# Designing a minibinder for a GCN5-related N-acetyltransferase

Our target is a bacterial GCN5-related N-acetyltransferase.

Target sequence: MKSANIKIQNLCDYPEHIQTVAKRYRKVFFKDSVDNMYNTIYCIQHACQKNKIPQTLIVFYDEIPVGTAAIWNCDIAYRQDLSPRLANVFVLPEYRHLGIGTMLQKEVFKRAKKLGYKKIYLYSKLEWYYEKTWWKFKEMIPVNKKEFERIYEHNL

Starting minibinder: MSKKKVSLEDLPEDLQELLRKVFKEEFSELTEEELEDAIAEVYMDPGAVGGSGMGGPSSSKMSEKEIKQDFLKDVIDLLKEIAKKKKKK

All structures and binding effects here are predictions rather than measurements, and they may be mistaken.

## The central loop and its flanks

We begin with the binder substitutions S2E, E41N and S52G. S2 has no lasting partner, E41 in helix 2 grazes the target's H97, and S52 in the central loop brushes the target's R85 and N88. Predicted affinity stays about level, so the starting sequence remains our working design. E2 and N41 make no stable contact, and G52 only skims the target's F30, D75 and N88, so probably little is at stake.

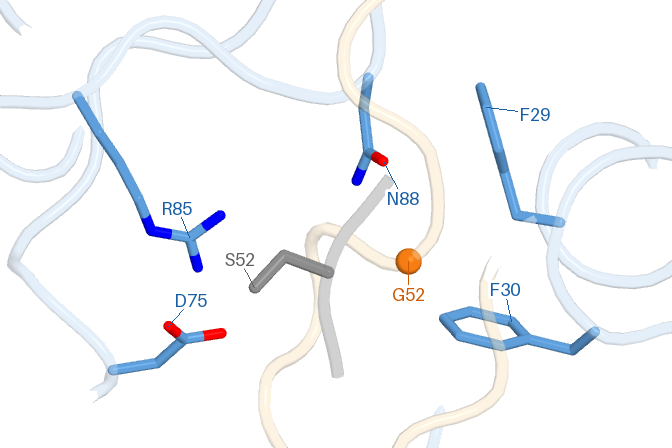
S52G near target residues F30, D75, R85 and N88, with the old side chain gray, the new residue orange and the target blue. Each close-up shows one of several predicted models, with close polar atoms joined by dashes; the text follows the consensus of the predictions, so the two can differ.

Now take D10F, D45E and G51D. The binder's D10 forms a salt bridge with target K132, and G51 lightly touches target F29 and N88. D45, in the central loop, hydrogen-bonds to the target backbone from G99 through T102. This mutant is predicted to bind more weakly. It cannot be placed reliably on the target, so we have no new contacts to read. Glutamate may be too long for that backbone site, or the missing salt bridge may matter.

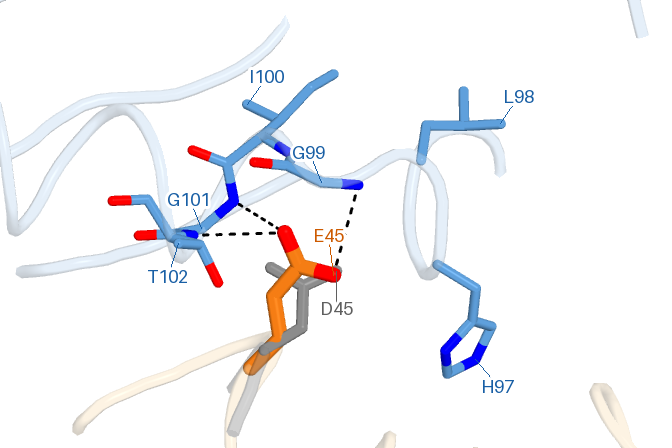
D45E beside the target stretch from H97 to T102.

The next mutant combines D45Y, G47L and K61R. Close to D45 and its backbone site, the binder's G47 bonds through its own backbone to target V91 and R96. K61 has a backbone bond to target F29 and a salt bridge to target E149. Predicted affinity falls sharply, and no dependable binding arrangement emerges. Bulky side chains plausibly crowd a loop that must lie close to the target.

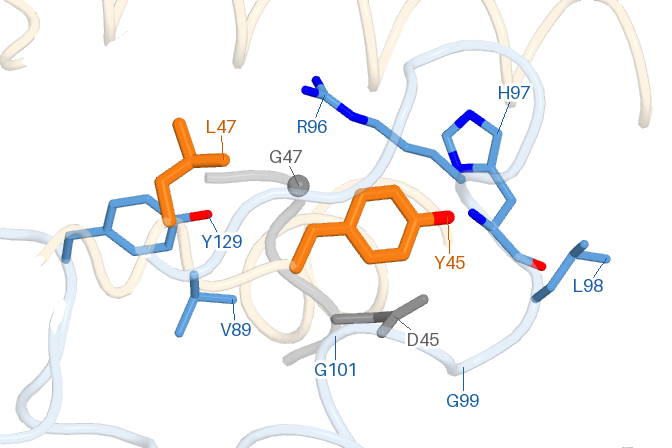
D45Y and G47L, overlaid on the earlier pose, with target R96, G99 and G101.

With D45R, G51K and E66A, we revisit the backbone-binding aspartate and the lightly engaged G51, and replace a helix 3 glutamate that pairs with target K31. The modelled interaction gets much weaker. The pose is again uncertain, but a positive arginine seems ill suited to backbone amides that accommodate a carboxylate. The other substitutions may add to the cost.

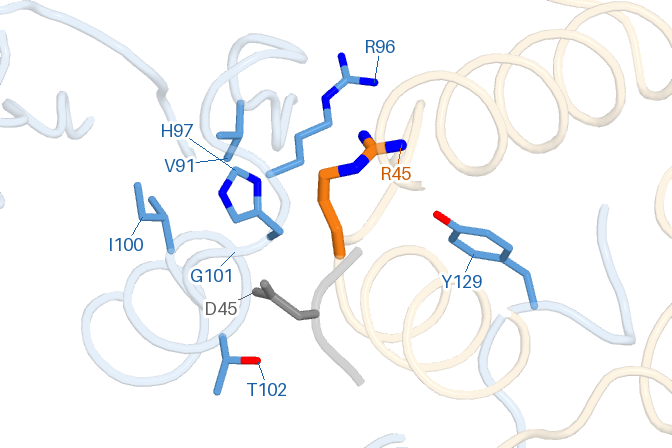
D45R with target R96, H97, I100, G101 and T102.

## Around the target's W128 to T133, and beside its F30

Y43M is a single substitution in helix 2. The tyrosine rests against target Y129, K132 and T133 and hydrogen-bonds to the nearby target backbone. Predicted affinity rises, and this becomes the working design. M43 lies against target W128, Y129 and K132, while the backbones of binder V42 and M43 bond to Y129. A flexible, nonpolar chain may let the helix settle more comfortably, outweighing the tyrosine's lost bonds.

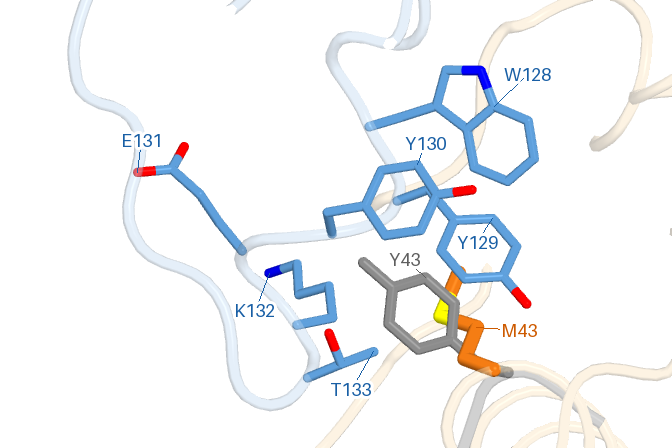
Y43M against target W128 through T133.

On that design we try V6Q, M54W and E64L. V6 grazes target K132, M54 in the central loop contacts target F30 and C43, and E64 leans on target L126. The combination is expected to hurt. Q6 meets K132 and W54 spreads onto target Y25, F29, W72 and N88, but L64 scarcely reaches L126. The pose shifts, and despite some new loop contacts, binder V49 loses target V89 and binder M43 loses K132. That rearrangement may cost more than the tryptophan provides.

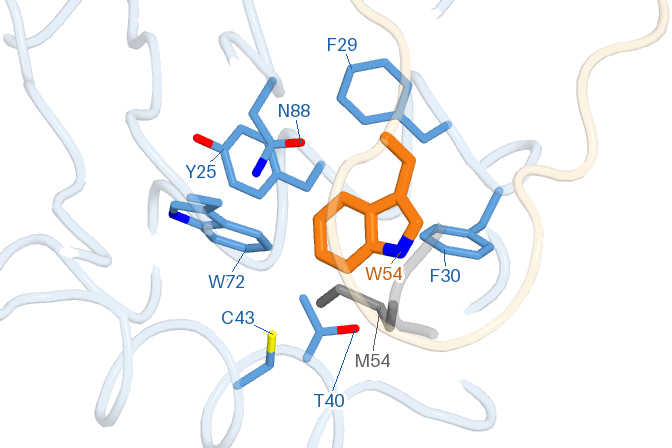
M54W among target Y25, F30, C43 and W72, with the old binder overlaid on the new pose.

Consider K4Y, V42I and M43V. The binder's K4 bonds to the backbone of target E131 and touches K132, while V42 and M43 hold the patch around target Y129. Binding is predicted to be far weaker. Y4 lies on target K132 and T133, I42 meets target H97, and V43 keeps only its packing against Y129. Binder D74 also loses its bond to H97. Short, branched valine may fill methionine's place poorly, though this mutant does not isolate it.

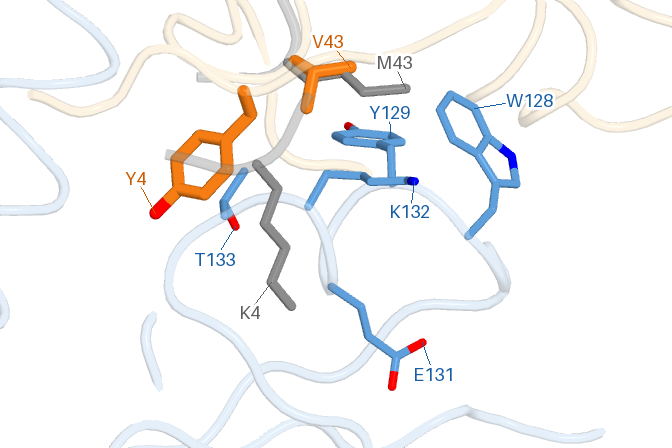
M43V and K4Y with target W128, Y129, E131, K132 and T133.

What about K4P alone, replacing the same lysine at target E131 and K132? The modelled interaction is essentially unchanged, and we keep K4. Proline still touches K132 without bonding to E131, which suggests that bond is dispensable.

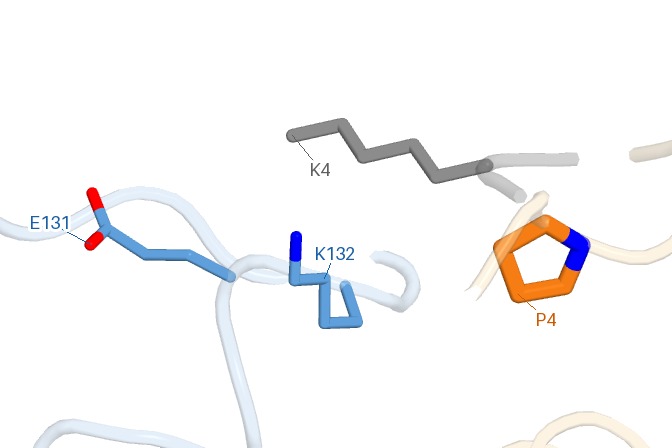
K4P beside target E131 and K132.

M54F, also alone, replaces the methionine lying on target F30 and C43. Predicted affinity holds steady, and the working design stays as it is. The ring keeps those partners and adds target Y25, I44 and W72. The contacts do not explain why this wider reach brings no gain.

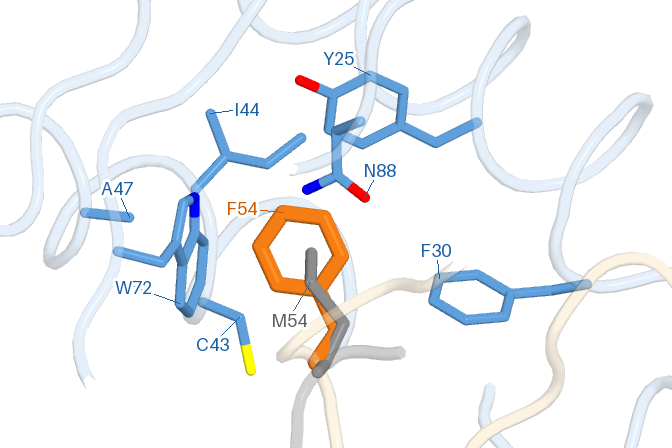
M54F among target Y25, F30, C43, I44 and W72.

Next come M1N, L15M and F71H. M1 touches target W134, L15 in helix 1 meets target W128, and F71 in helix 3 covers target W128 and Y129. Predicted affinity falls steeply. No trustworthy pose is available, so we can only infer that a smaller, more polar histidine may suit this aromatic patch badly, or that the substitutions disturb the binder's helices.

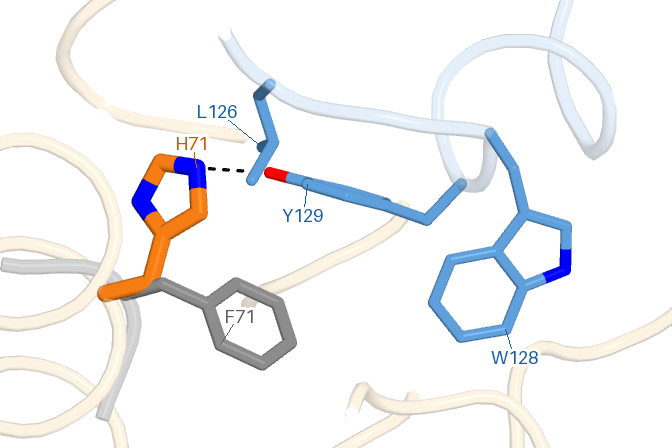
F71H near target L126, W128 and Y129.

## The central loop along the target's N88 to T102

Here we have D45A, M54Y and E81S. D45 bonds to the target backbone from L98 to T102, M54 sits on target F30 and C43, and E81 brushes target H97. The modelled interaction becomes far weaker. A45 merely touches target G101, Y54 meets target D35, C43 and W72, and S81 has no stable partner. Alanine's side chain cannot accept hydrogen bonds, which is the likeliest cause, although packing also changes elsewhere.

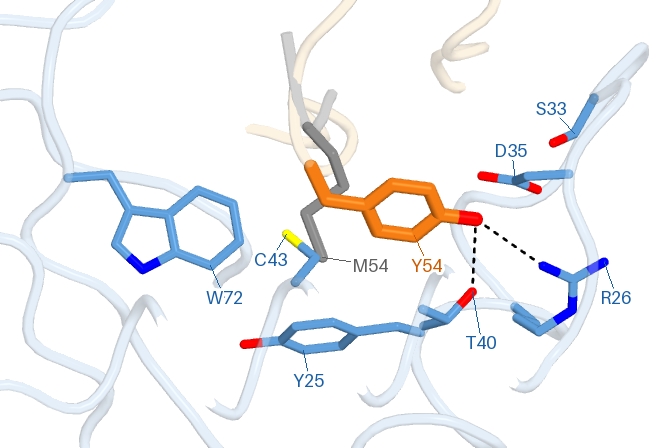
M54Y with target D35, C43 and W72.

We turn to A48I, G50P and M54F. A48 only skims target V89 and F90, G50 skims target F29 and Y130, and M54 has the same partners as before. This mutant is predicted to bind much more tightly, and all three substitutions enter the working design. I48 presses against target V28 and F90, and F54 contacts target F30, T40, C43, I44 and W72. P50 remains lightly engaged, but binder G51 gains a backbone bond to target N88, while G47 loses its bond to target R96. Since M54F alone is neutral, the gain probably involves added nonpolar contact at 48, a stiffer loop at 50, or the combination.

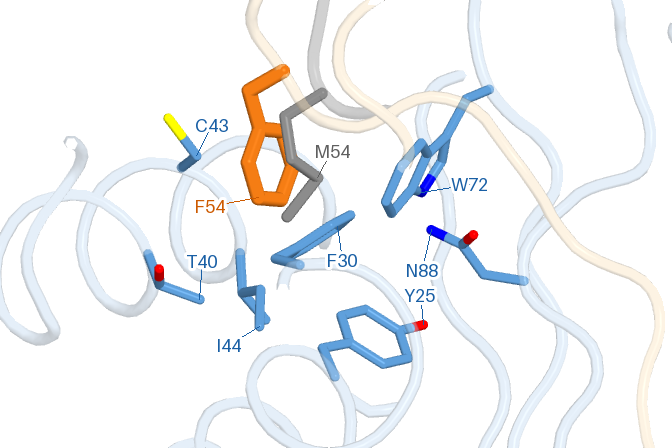
M54F with target F30, T40, C43, I44 and W72.

From there we make K5Y, G47Y and L78H. K5 grazes target K132, G47 pairs backbone to backbone with target V91, and L78 rests on target H97. The set is expected to hurt considerably. Y47 keeps the backbone bond and lies against V91 and target R96, but binder D70 loses its salt bridge to R96. The loop also gives up contacts with target L86 and N88, while Y5 and H78 touch little or nothing. As with leucine earlier, there may be too little room at 47.

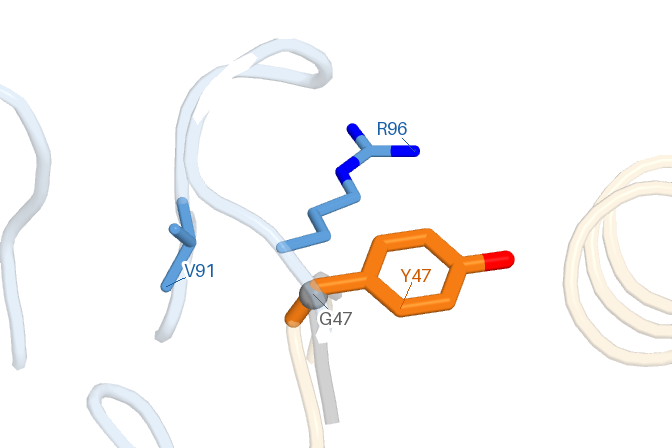
G47Y beside target V91 and R96.

Another mutant carries P46L, S52N and E81D. In the working design, P46 touches target G101, S52 hydrogen-bonds to target D75 and R85, and E81 lies against target H97. Predicted affinity drops a long way. L46 reaches target Q105 and Y129, N52 trades serine's bonds for a backbone bond to target N88, and D81 loses contact. Binder V49 also leaves target L86. Leucine may displace the loop, or the lost polar bonds may outweigh those gained at D45.

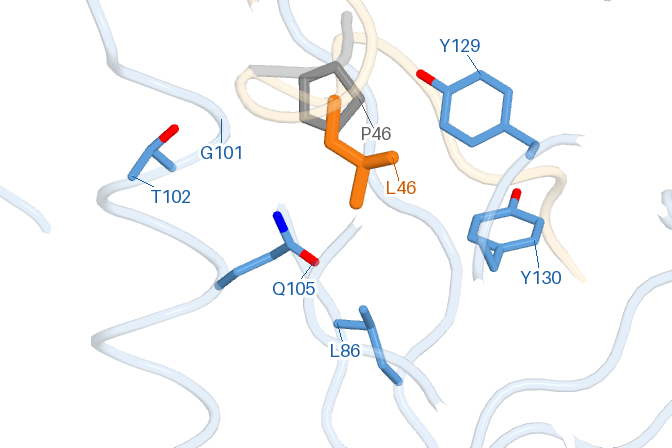
P46L among target L86, G101, Q105 and Y129.

Now look at P46S, I48L and V49I. P46 sits by target G101, and I48 by target V28 and F90. V49 nestles among target L86, V89, L122 and Y130, with backbone bonds to N88 and V89. The modelled interaction gets stronger, and we carry all three forward. S46 hydrogen-bonds to target Y129, L48 and P50 settle against target F29, and I49 keeps valine's contacts while reaching target Q105. G47 also regains its bond to target R96. A fuller pocket and new polar bonds could both contribute, but we cannot separate them.

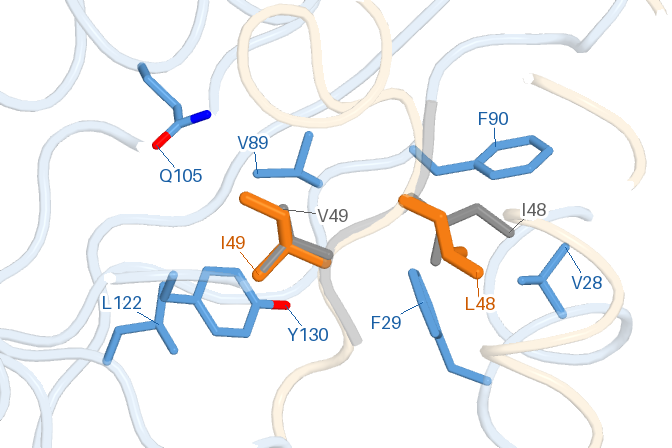
V49I and I48L with target F29, V89, F90, Q105, L122 and Y130.

## Where helix 2 meets the loop

K3L, M43Y and E66D replace a lysine with no stable partner, the methionine on target W128, Y129 and K132, and the glutamate paired with target K31. This mutant is predicted to bind more weakly. L3 finds target T133, and D66 preserves the salt bridge. Y43 bonds to the target backbone but gives up W128, and binder K4 loses target E131 and K132. This fits the earlier preference for methionine, though the other substitutions may share responsibility.

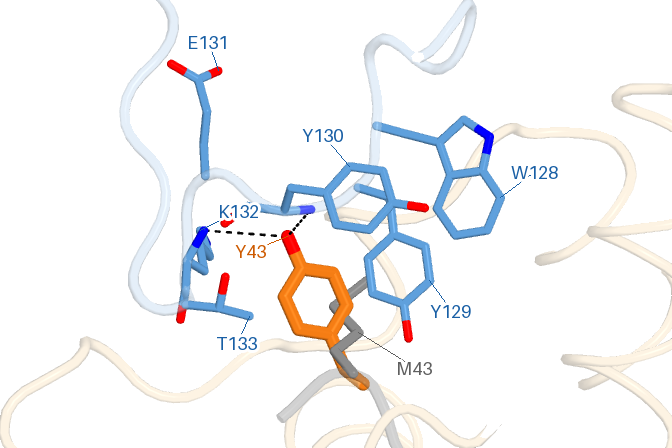
M43Y against target W128 through T133.

D45S changes only the aspartate, whose bonds now span the target backbone from H97 to T102. Predicted affinity falls, so D45 stays. Serine reaches just G101 and T102, and binder M43 loses its backbone bond to target Y129. With the position isolated, we have firmer grounds to infer that this run of backbone amides prefers a charged carboxylate to a small hydroxyl.

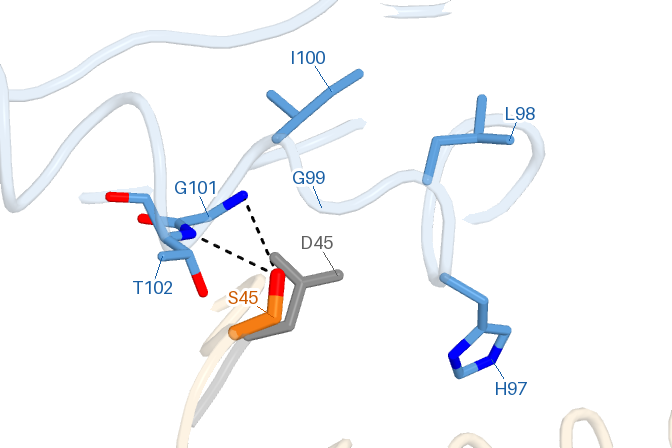
D45S beside target H97 through T102.

## The interface as a whole

The best design carries Y43M, P46S, A48L, V49I, G50P and M54F, and is predicted to bind far more tightly than the starting minibinder.

Final sequence: MSKKKVSLEDLPEDLQELLRKVFKEEFSELTEEELEDAIAEVMMDSGLIPGSGFGGPSSSKMSEKEIKQDFLKDVIDLLKEIAKKKKKK

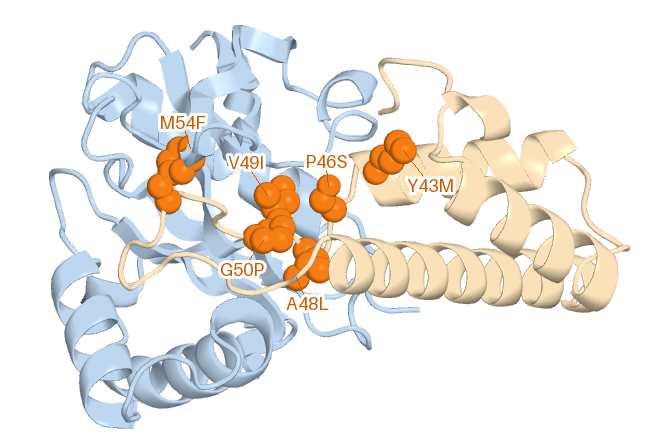
The whole final complex, with the target pale blue, the binder pale orange and the side chains that differ from the start as orange spheres.

So what does this target want? The predictions favor a closely fitted central loop, with aspartate at binder position 45 facing the target's H97 to T102 backbone and glycine at 47 beside target V91. They favor larger aliphatic side chains at 48 and 49, proline at 50 and a small hydrogen-bonding residue at 46, although those preferences come from grouped substitutions. Phenylalanine at 54 is tolerated, but its placement varies: in the final model it lies against target I76, V143 and E149.

Around the target's W128 and Y129, the predictions favor flexible methionine at binder position 43, supported by nonpolar L15 and F71. The binder's acidic side chains complete the picture, with D10 facing target K132, E66 facing target K31, and D70 and D74 facing target R96.

The predictions argue against replacing D45, putting bulk at 46 or 47, using tyrosine or valine at 43, or making 71 polar, with the clearest evidence at 43 and 45. They favor extra packing where it leaves the loop's backbone pairing with the target intact.